# Side-chain replacements in a minibinder against ribonuclease T1

The target is ribonuclease T1, an RNA-cleaving enzyme, from the leotiomyceta fungi. The site addressed here consists mostly of loops, where charged side chains lie among histidines and tyrosines.

Target sequence: MATIYYEPTGCNCDNKTTYDQSQINSACTQALSLASQKKTLGRDKYPHAYNDYEKFSFSHAQKPYLEFPILESGSYTDDESPGADRVVIGSISSDYSSAVFCAVLTHDGSTKNGFTECQDDTVNTSGKGTYEKKTGGRGTEPGEGRKLLDRIDI

Starting binder, 67 residues: SLSAKDRQYELNDRRRQLQYFQYMQRYLQQQGQQADPAPVAEVAAEIARYQRATRELEAEDARARRQ

In silico complex, binder last:
Amino acid sequence: MATIYYEPTGCNCDNKTTYDQSQINSACTQALSLASQKKTLGRDKYPHAYNDYEKFSFSHAQKPYLEFPILESGSYTDDESPGADRVVIGSISSDYSSAVFCAVLTHDGSTKNGFTECQDDTVNTSGKGTYEKKTGGRGTEPGEGRKLLDRIDI
Amino acid sequence: SLSAKDRQYELNDRRRQLQYFQYMQRYLQQQGQQADPAPVAEVAAEIARYQRATRELEAEDARARRQ
């Protein structure tokens, strides 16, 4: 049973789509389950690494980050479009039993291939207990590229 | 079949992945002779794959827009 720390109570993406905590949890835990099995879904192989080009501040979590589609209805499957919206998790434990919620991101409201952060995706510190930053994660040094390659090739 | 919107989301994702692997390739090239040859080959293969996949979807999108 996977634990996702600091999940929000919900969020709203681009004033269009509302996700509740259950939907966020399902997407995050599905990403962990797939990663633990070295499996991916879809033509673009989710979950895969999220490189923080947008420089969102996930100071409560450590790289590497994984992104995974979150859908308004149901769980992401192999033959579906990933849509606009992604959950991001970090501080992924070495046995894939836990991770820290980072954000819900959306391509909607952004230019080109960028992301914007969905509103109200605030880290919920009263949720799954307290996560200490020093557990589970990897460093952010330049050498992380090779480690990220291993995770991308799942 | 994919809608125009869904094709655009997939193009966005493929372009981000291509950009990511191109950044990784530049990083590995900076290491010169210190670079492990296995990751270098893997990154080159991923770049080639995403370049093809992006071009194919762009062509698919162009055809669909003519209808």

The binder's first helix makes most of the initial contacts, with its Asp13 meeting target Tyr46, Arg86 and His107. Its second helix reaches the mixed charges of the target's Arg43–Asp44–Lys45 loop.

All structures are modelled, and every statement about binding is a prediction drawn from them rather than a measurement. Each design is built from and compared with the incumbent, the best design so far.

## E10D/P39E

Binder Glu10 forms a salt bridge with target Arg43, touches Pro82 and lies near the like-charged Asp44. Binder Pro39, in the second helix, has no regular partner. Together, the replacements are predicted to be harmless, and the start remains the incumbent.

The new Glu39 pairs with target Arg151, while the shorter Asp10 loses its bridge but stays near target Asp44. A gain and a loss may be cancelling.

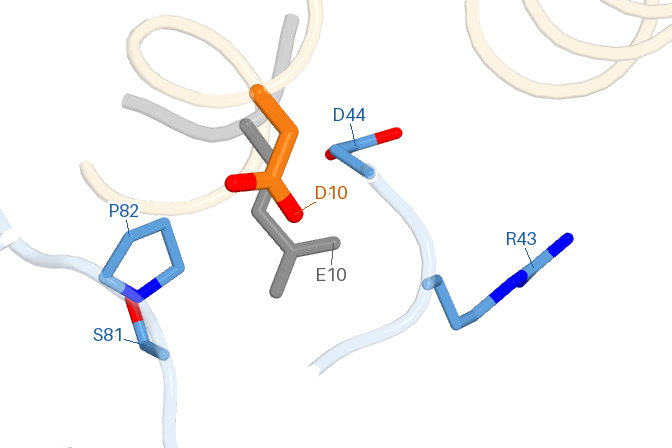
E10D, with the old side chain gray, the new one orange, and target Arg43, Asp44, Ser81 and Pro82 blue. Only one of the repeated predictions is pictured each time, with dashes for its possible hydrogen bonds; the text counts only contacts that most of the models share.

## M24L

Met24, in the binder's first helix, makes no lasting target contact. Leucine is predicted to leave binding about the same and is not kept. It touches target Ile152, apparently too small an addition to matter.

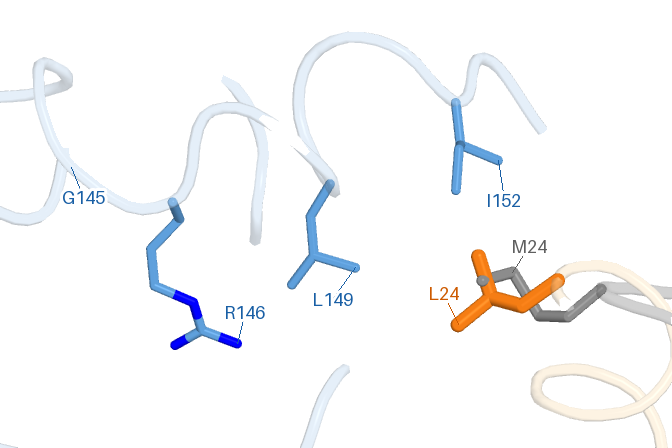
M24L beside target Leu149 and Ile152.

## D6T/F21V

In the first helix, binder Asp6 hydrogen-bonds to target Ser81, while binder Phe21 has no consistent partner. The pair is predicted to diminish binding greatly and is dropped.

The binder can no longer be placed reliably, so contacts cannot explain the result. Either the lost charge or the smaller hydrophobic group could matter, and both new residues are β-branched, a shape that helices disfavor.

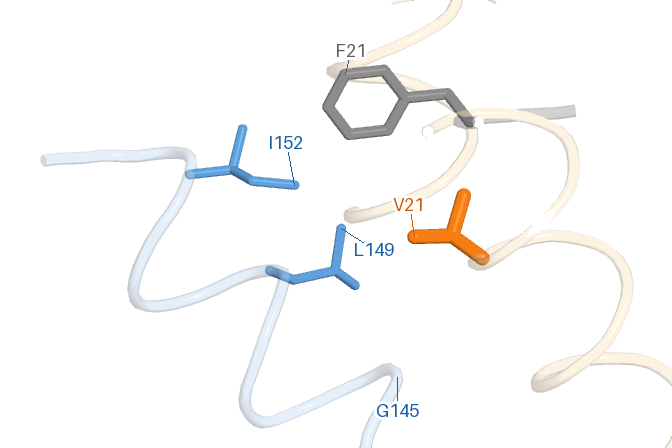
F21V, overlaid on the incumbent's pose, near target Gly145, Leu149 and Ile152.

## E10F/Q17M

Two polar binder residues become hydrophobic: Glu10, which pairs with target Arg43, and Gln17, which hydrogen-bonds to target His48. This is predicted to be very harmful, and the incumbent stands.

No dependable bound arrangement emerges. Hydrophobic groups may suit this polar surface poorly, but neither replacement can be blamed alone.

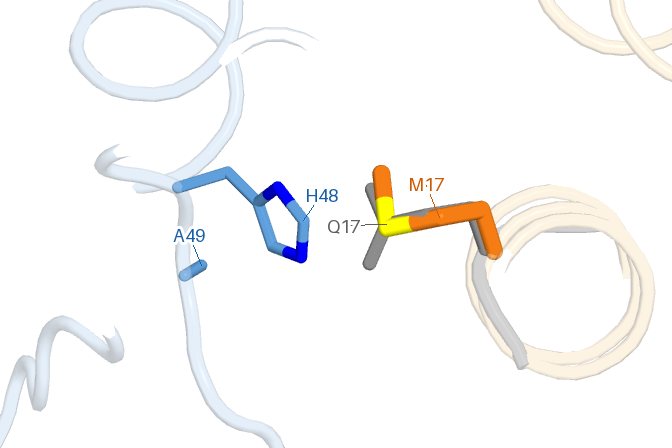
Q17M, overlaid on the incumbent's pose, with target His48 and Ala49.

## D6E/Y27Q

Binder Asp6, the partner of target Ser81, grows by one carbon, and binder Tyr27, which has no stable contact, becomes glutamine. Predicted binding is essentially unchanged, so neither is retained.

Glu6 still touches target Ser81 but loses the hydrogen bond. Loss of that bond alone therefore seems unlikely to explain D6T/F21V.

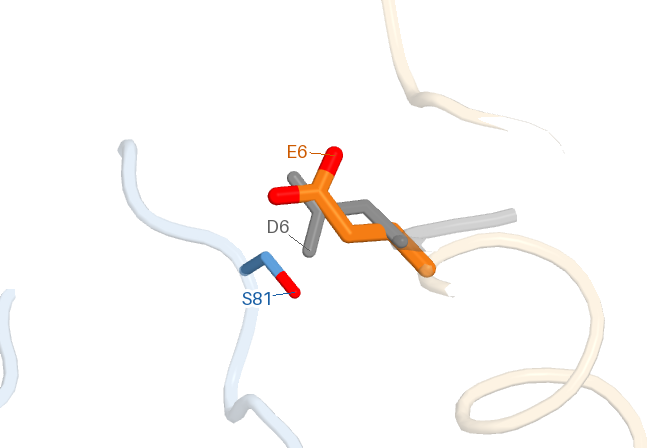
D6E next to target Ser81.

## L57K

Leu57, in the binder's second helix, only grazes target Arg43. Lysine here is predicted to diminish binding sharply and is rejected.

The binder's placement becomes uncertain, leaving the cause open. A positive charge might repel target Arg43, or the leucine might help hold the binder's helices together.

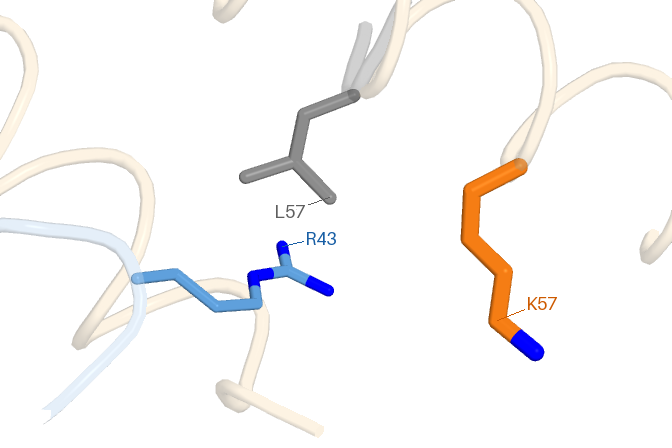
L57K, overlaid on the incumbent's pose, near target Arg43.

## R14L/P39E

Binder Arg14, in the first helix, bridges to target Asp44 but sits close to the positive Arg43. Binder Pro39 lacks a partner. These replacements are predicted to boost binding, and this design becomes the incumbent.

Leu14 rests against target Arg43 and Asp44, plausibly keeping contact while removing repulsion. Glu39 meets target Leu148 and pairs with Arg151. Binder Met24 also reaches target Leu148, and binder Glu46 bridges to target Lys45. Neither replacement is tested alone, so they share the credit.

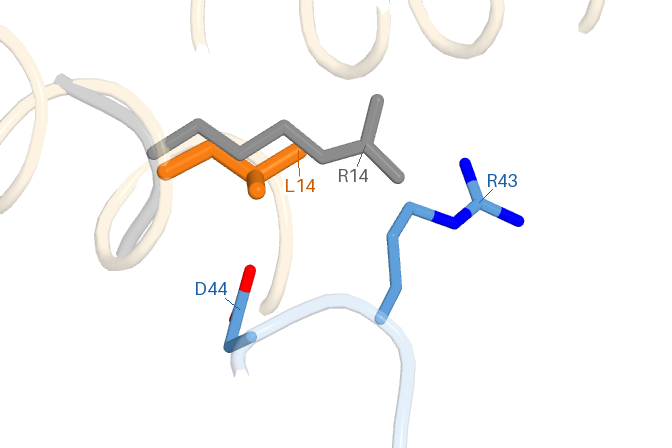
R14L against target Arg43 and Asp44.

## M24V/E39I

Binder Met24 now touches target Leu148 and Ile152, while binder Glu39 engages target Leu148 and Arg151. Replacing both is predicted to be harmless but brings no gain, so the incumbent stays.

Val24 loses regular contact, and Ile39 merely brushes target Leu149. The contacts in this region appear dispensable.

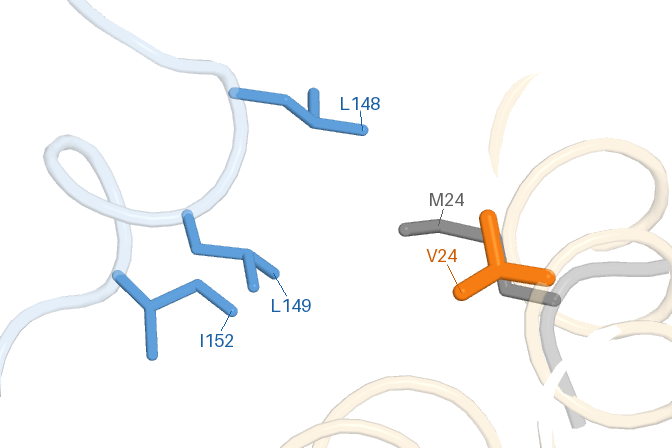
M24V with target Leu148, Leu149 and Ile152.

## D13E/Y20H

Binder Asp13 hydrogen-bonds to target Tyr46 and His107 and bridges to Arg86. Two turns along, binder Tyr20 touches target Asn51 and Leu149. The design is predicted to be very harmful to binding and is discarded.

The contacts do not explain this: Glu13 keeps those polar partners, and His20 gains hydrogen bonds to target Asn51 and Tyr53. The longer acid may fit with strain, or histidine may substitute poorly for the larger ring.

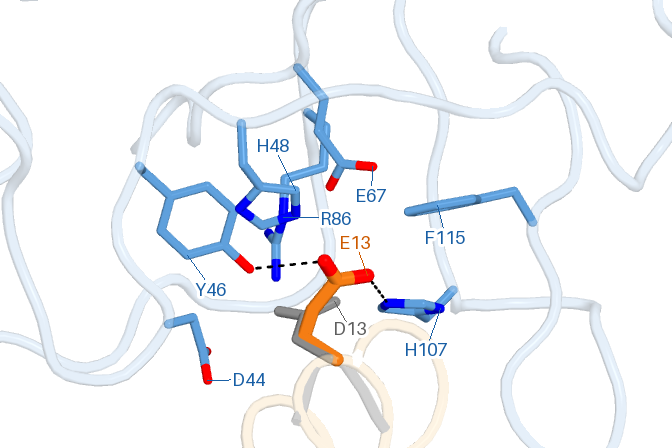
D13E among target Tyr46, Glu67, Arg86 and His107.

## E39L/E42N

The binder's second helix gives up two acids: Glu39, paired with target Arg151, and Glu42, which has no regular contact. Little change in binding is predicted, and neither replacement is carried forward.

Neither new residue engages the target consistently, again suggesting that the bridge to target Arg151 adds little. Exposed salt bridges often do, because water competes for both charges.

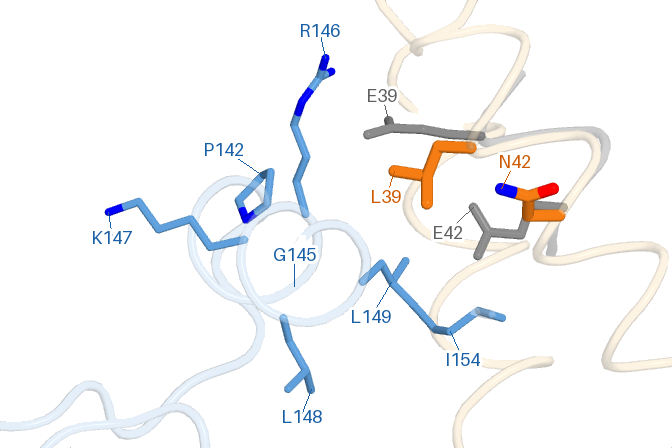
E39L/E42N near target Arg146, Lys147, Leu148 and Leu149.

## R49Y

Binder Arg49, in the second helix, hydrogen-bonds to the backbone of target Arg43 and lies against the like-charged Lys45. Tyrosine is predicted to be helpful, giving a new incumbent.

Tyr49 preserves both contacts without the charge, and neighboring binder Tyr50 now also touches target Lys45. Relief of repulsion is a likely reason, and aromatic rings can lie comfortably along a lysine's carbon chain.

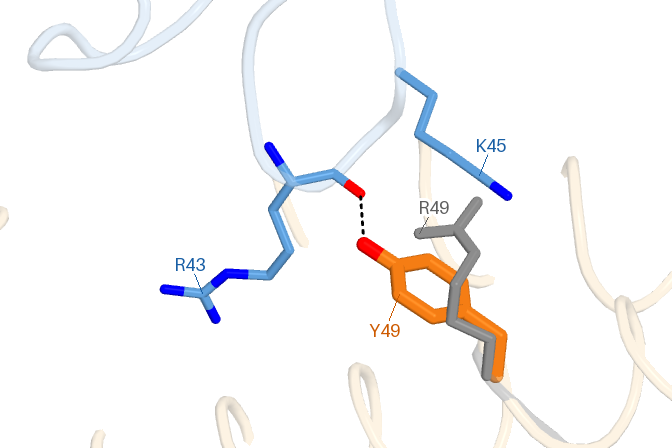
R49Y beside target Arg43 and Lys45.

## Y20F/Y23D

In the first helix, binder Tyr20 touches target Asn51, Leu149 and Ile154, and binder Tyr23 touches target Ile152 and Ile154. The combination is predicted to be harmless, leaving the incumbent in place.

Phe20 settles against target Ala49 and Asn51, while Asp23 trades hydrophobic contact for a hydrogen bond to target Tyr53. The hydroxyl at position 20 seems unnecessary in this setting.

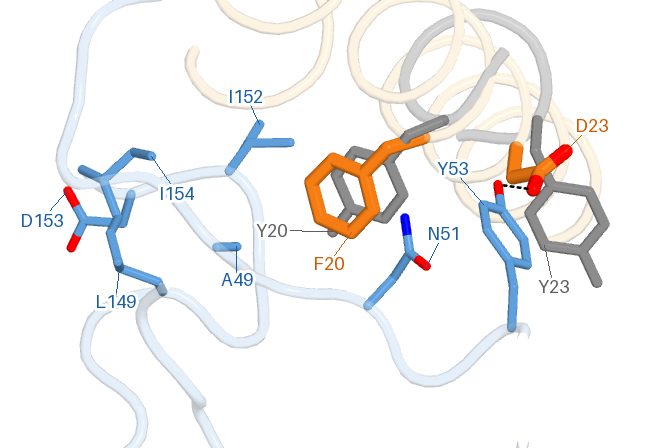
Y20F/Y23D with target Asn51, Tyr53, Ile152 and Ile154.

## Y9F

Binder Tyr9, in the first helix, lies against target Gly83, Ala84, His107 and Asp108, hydrogen-bonding to the last. Removing its hydroxyl is predicted to diminish binding, so tyrosine stays.

Phe9 keeps the other ring contacts but loses target Asp108, which pairs with binder Lys5 instead. Binder Asp6 also loses its hydrogen bond to target Ser81, and binder Asn12 its contact with target His107. This hydroxyl probably helps seat that end of the helix.

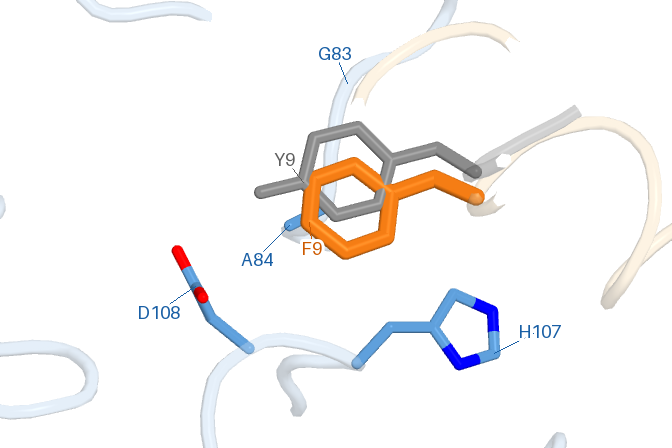
Y9F among target Gly83, Ala84, His107 and Asp108.

## E39D

Binder Glu39, which meets target Leu148 and Arg151, is shortened by one carbon. Predicted binding holds level, and glutamate remains. Asp39 makes the same contacts, in keeping with a tolerant position.

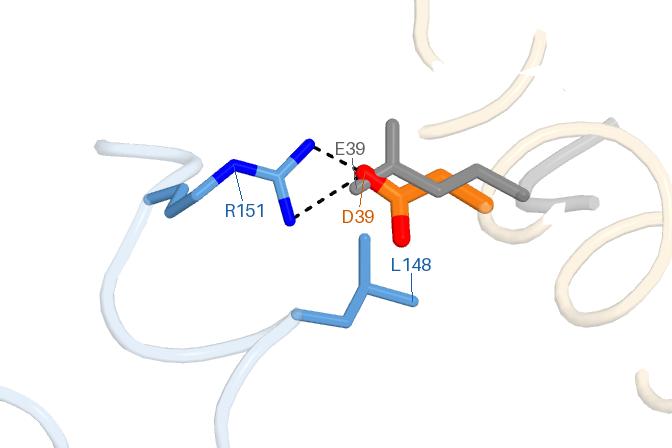
E39D facing target Leu148 and Arg151.

## M24I

Binder Met24, lying against target Leu148 and Ile152, becomes isoleucine. This is predicted to be harmless and is not adopted. Ile24 keeps both partners, and the exact shape of the hydrophobic group seems unimportant here.

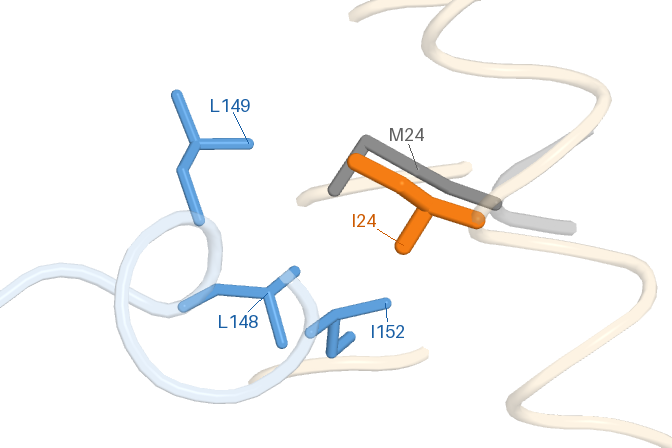
M24I alongside target Leu148, Leu149 and Ile152.

## Y23D/A53Q

Binder Tyr23 touches target Ile152 and Ile154, and binder Ala53, in the second helix, touches target Arg43. The predicted effect is neutral, so the incumbent holds.

Asp23 again hydrogen-bonds to target Tyr53, perhaps offsetting the lost ring. Gln53 only skims target Arg43, and binder Leu57 loses its contact there.

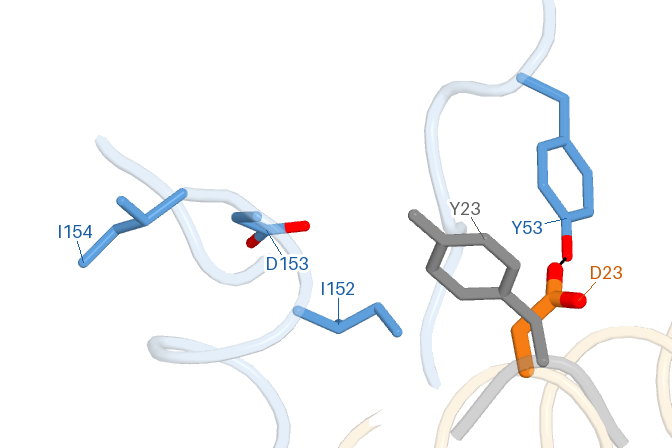
Y23D near target Tyr53, Ile152 and Ile154.

## L14M

Binder Leu14 touches target Arg43 and Asp44, with a backbone hydrogen bond to the latter. Methionine is predicted to make little difference, and leucine is kept.

Met14 touches the same residues, suggesting that either uncharged chain serves. Binder Gln17 loses its hydrogen bond to target His48 without evident cost.

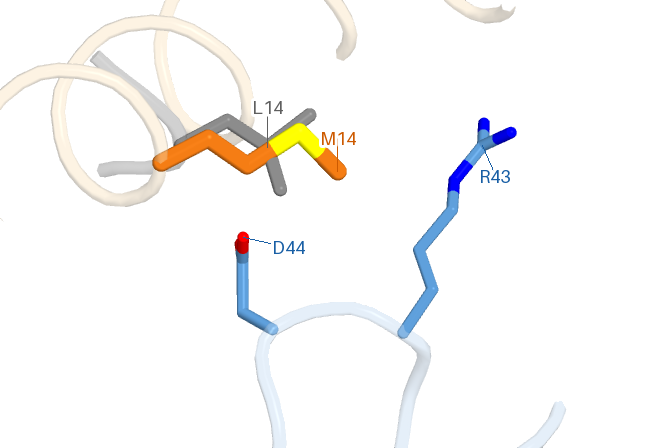
L14M beside target Arg43 and Asp44.

## E10R/A53I

Binder Glu10 pairs with target Arg43 but lies near the negative Asp44, and binder Ala53 also touches target Arg43. The two replacements are predicted to boost binding, and both are carried forward.

Arg10 switches partners, bridging to target Asp44 and touching Pro82, although it now has Arg43 as a like-charged neighbor. Binder Asp13 no longer sits close to target Asp44, which Ile53 contacts only faintly. Less crowding of negative charges may explain the gain, but the two replacements' contributions cannot be separated.

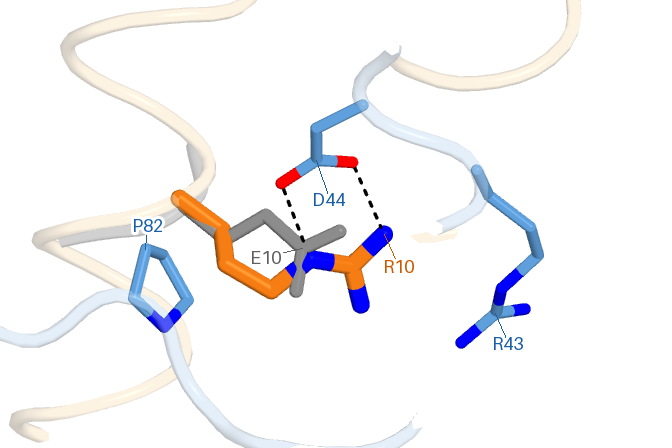
E10R with target Arg43, Asp44 and Pro82.

## E10R/R14L/P39E/R49Y/A53I

The best design overall combines these five replacements and is predicted to bind far better than the start, with a confidently modelled interface.

Final sequence: SLSAKDRQYRLNDLRRQLQYFQYMQRYLQQQGQQADPAEVAEVAAEIAYYQRITRELEAEDARARRQ

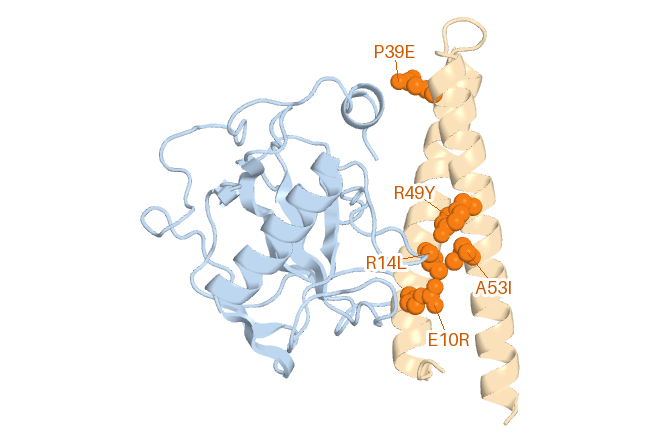
The final complex, with the target pale blue, the binder pale orange and side chains that differ from the start as orange spheres.

## What this target wants from a binder

The predictions favor a first helix with closely matched polar contacts. Binder position 9 prefers tyrosine, whose hydroxyl reaches target Asp108. Aspartate is the safer choice at 13, facing target Tyr46, Arg86 and His107, though its replacement is tested only in a pair. Binder Asn12 and Arg16 also contact the target around Asn113, but are never varied.

Around the target's Arg43–Asp44–Lys45 loop, the favored combination is leucine or methionine at binder position 14, tyrosine at 49, and arginine at 10 together with isoleucine at 53. Any charge placed here should be weighed against its partner's neighbors. Binder positions 23, 24 and 39, facing the target's C-terminal region, accept varied side chains, and position 20 accommodates tyrosine or phenylalanine.

The predictions argue against removing the hydroxyl of binder Tyr9, placing lysine at 57, and the combinations D6T/F21V, E10F/Q17M and D13E/Y20H.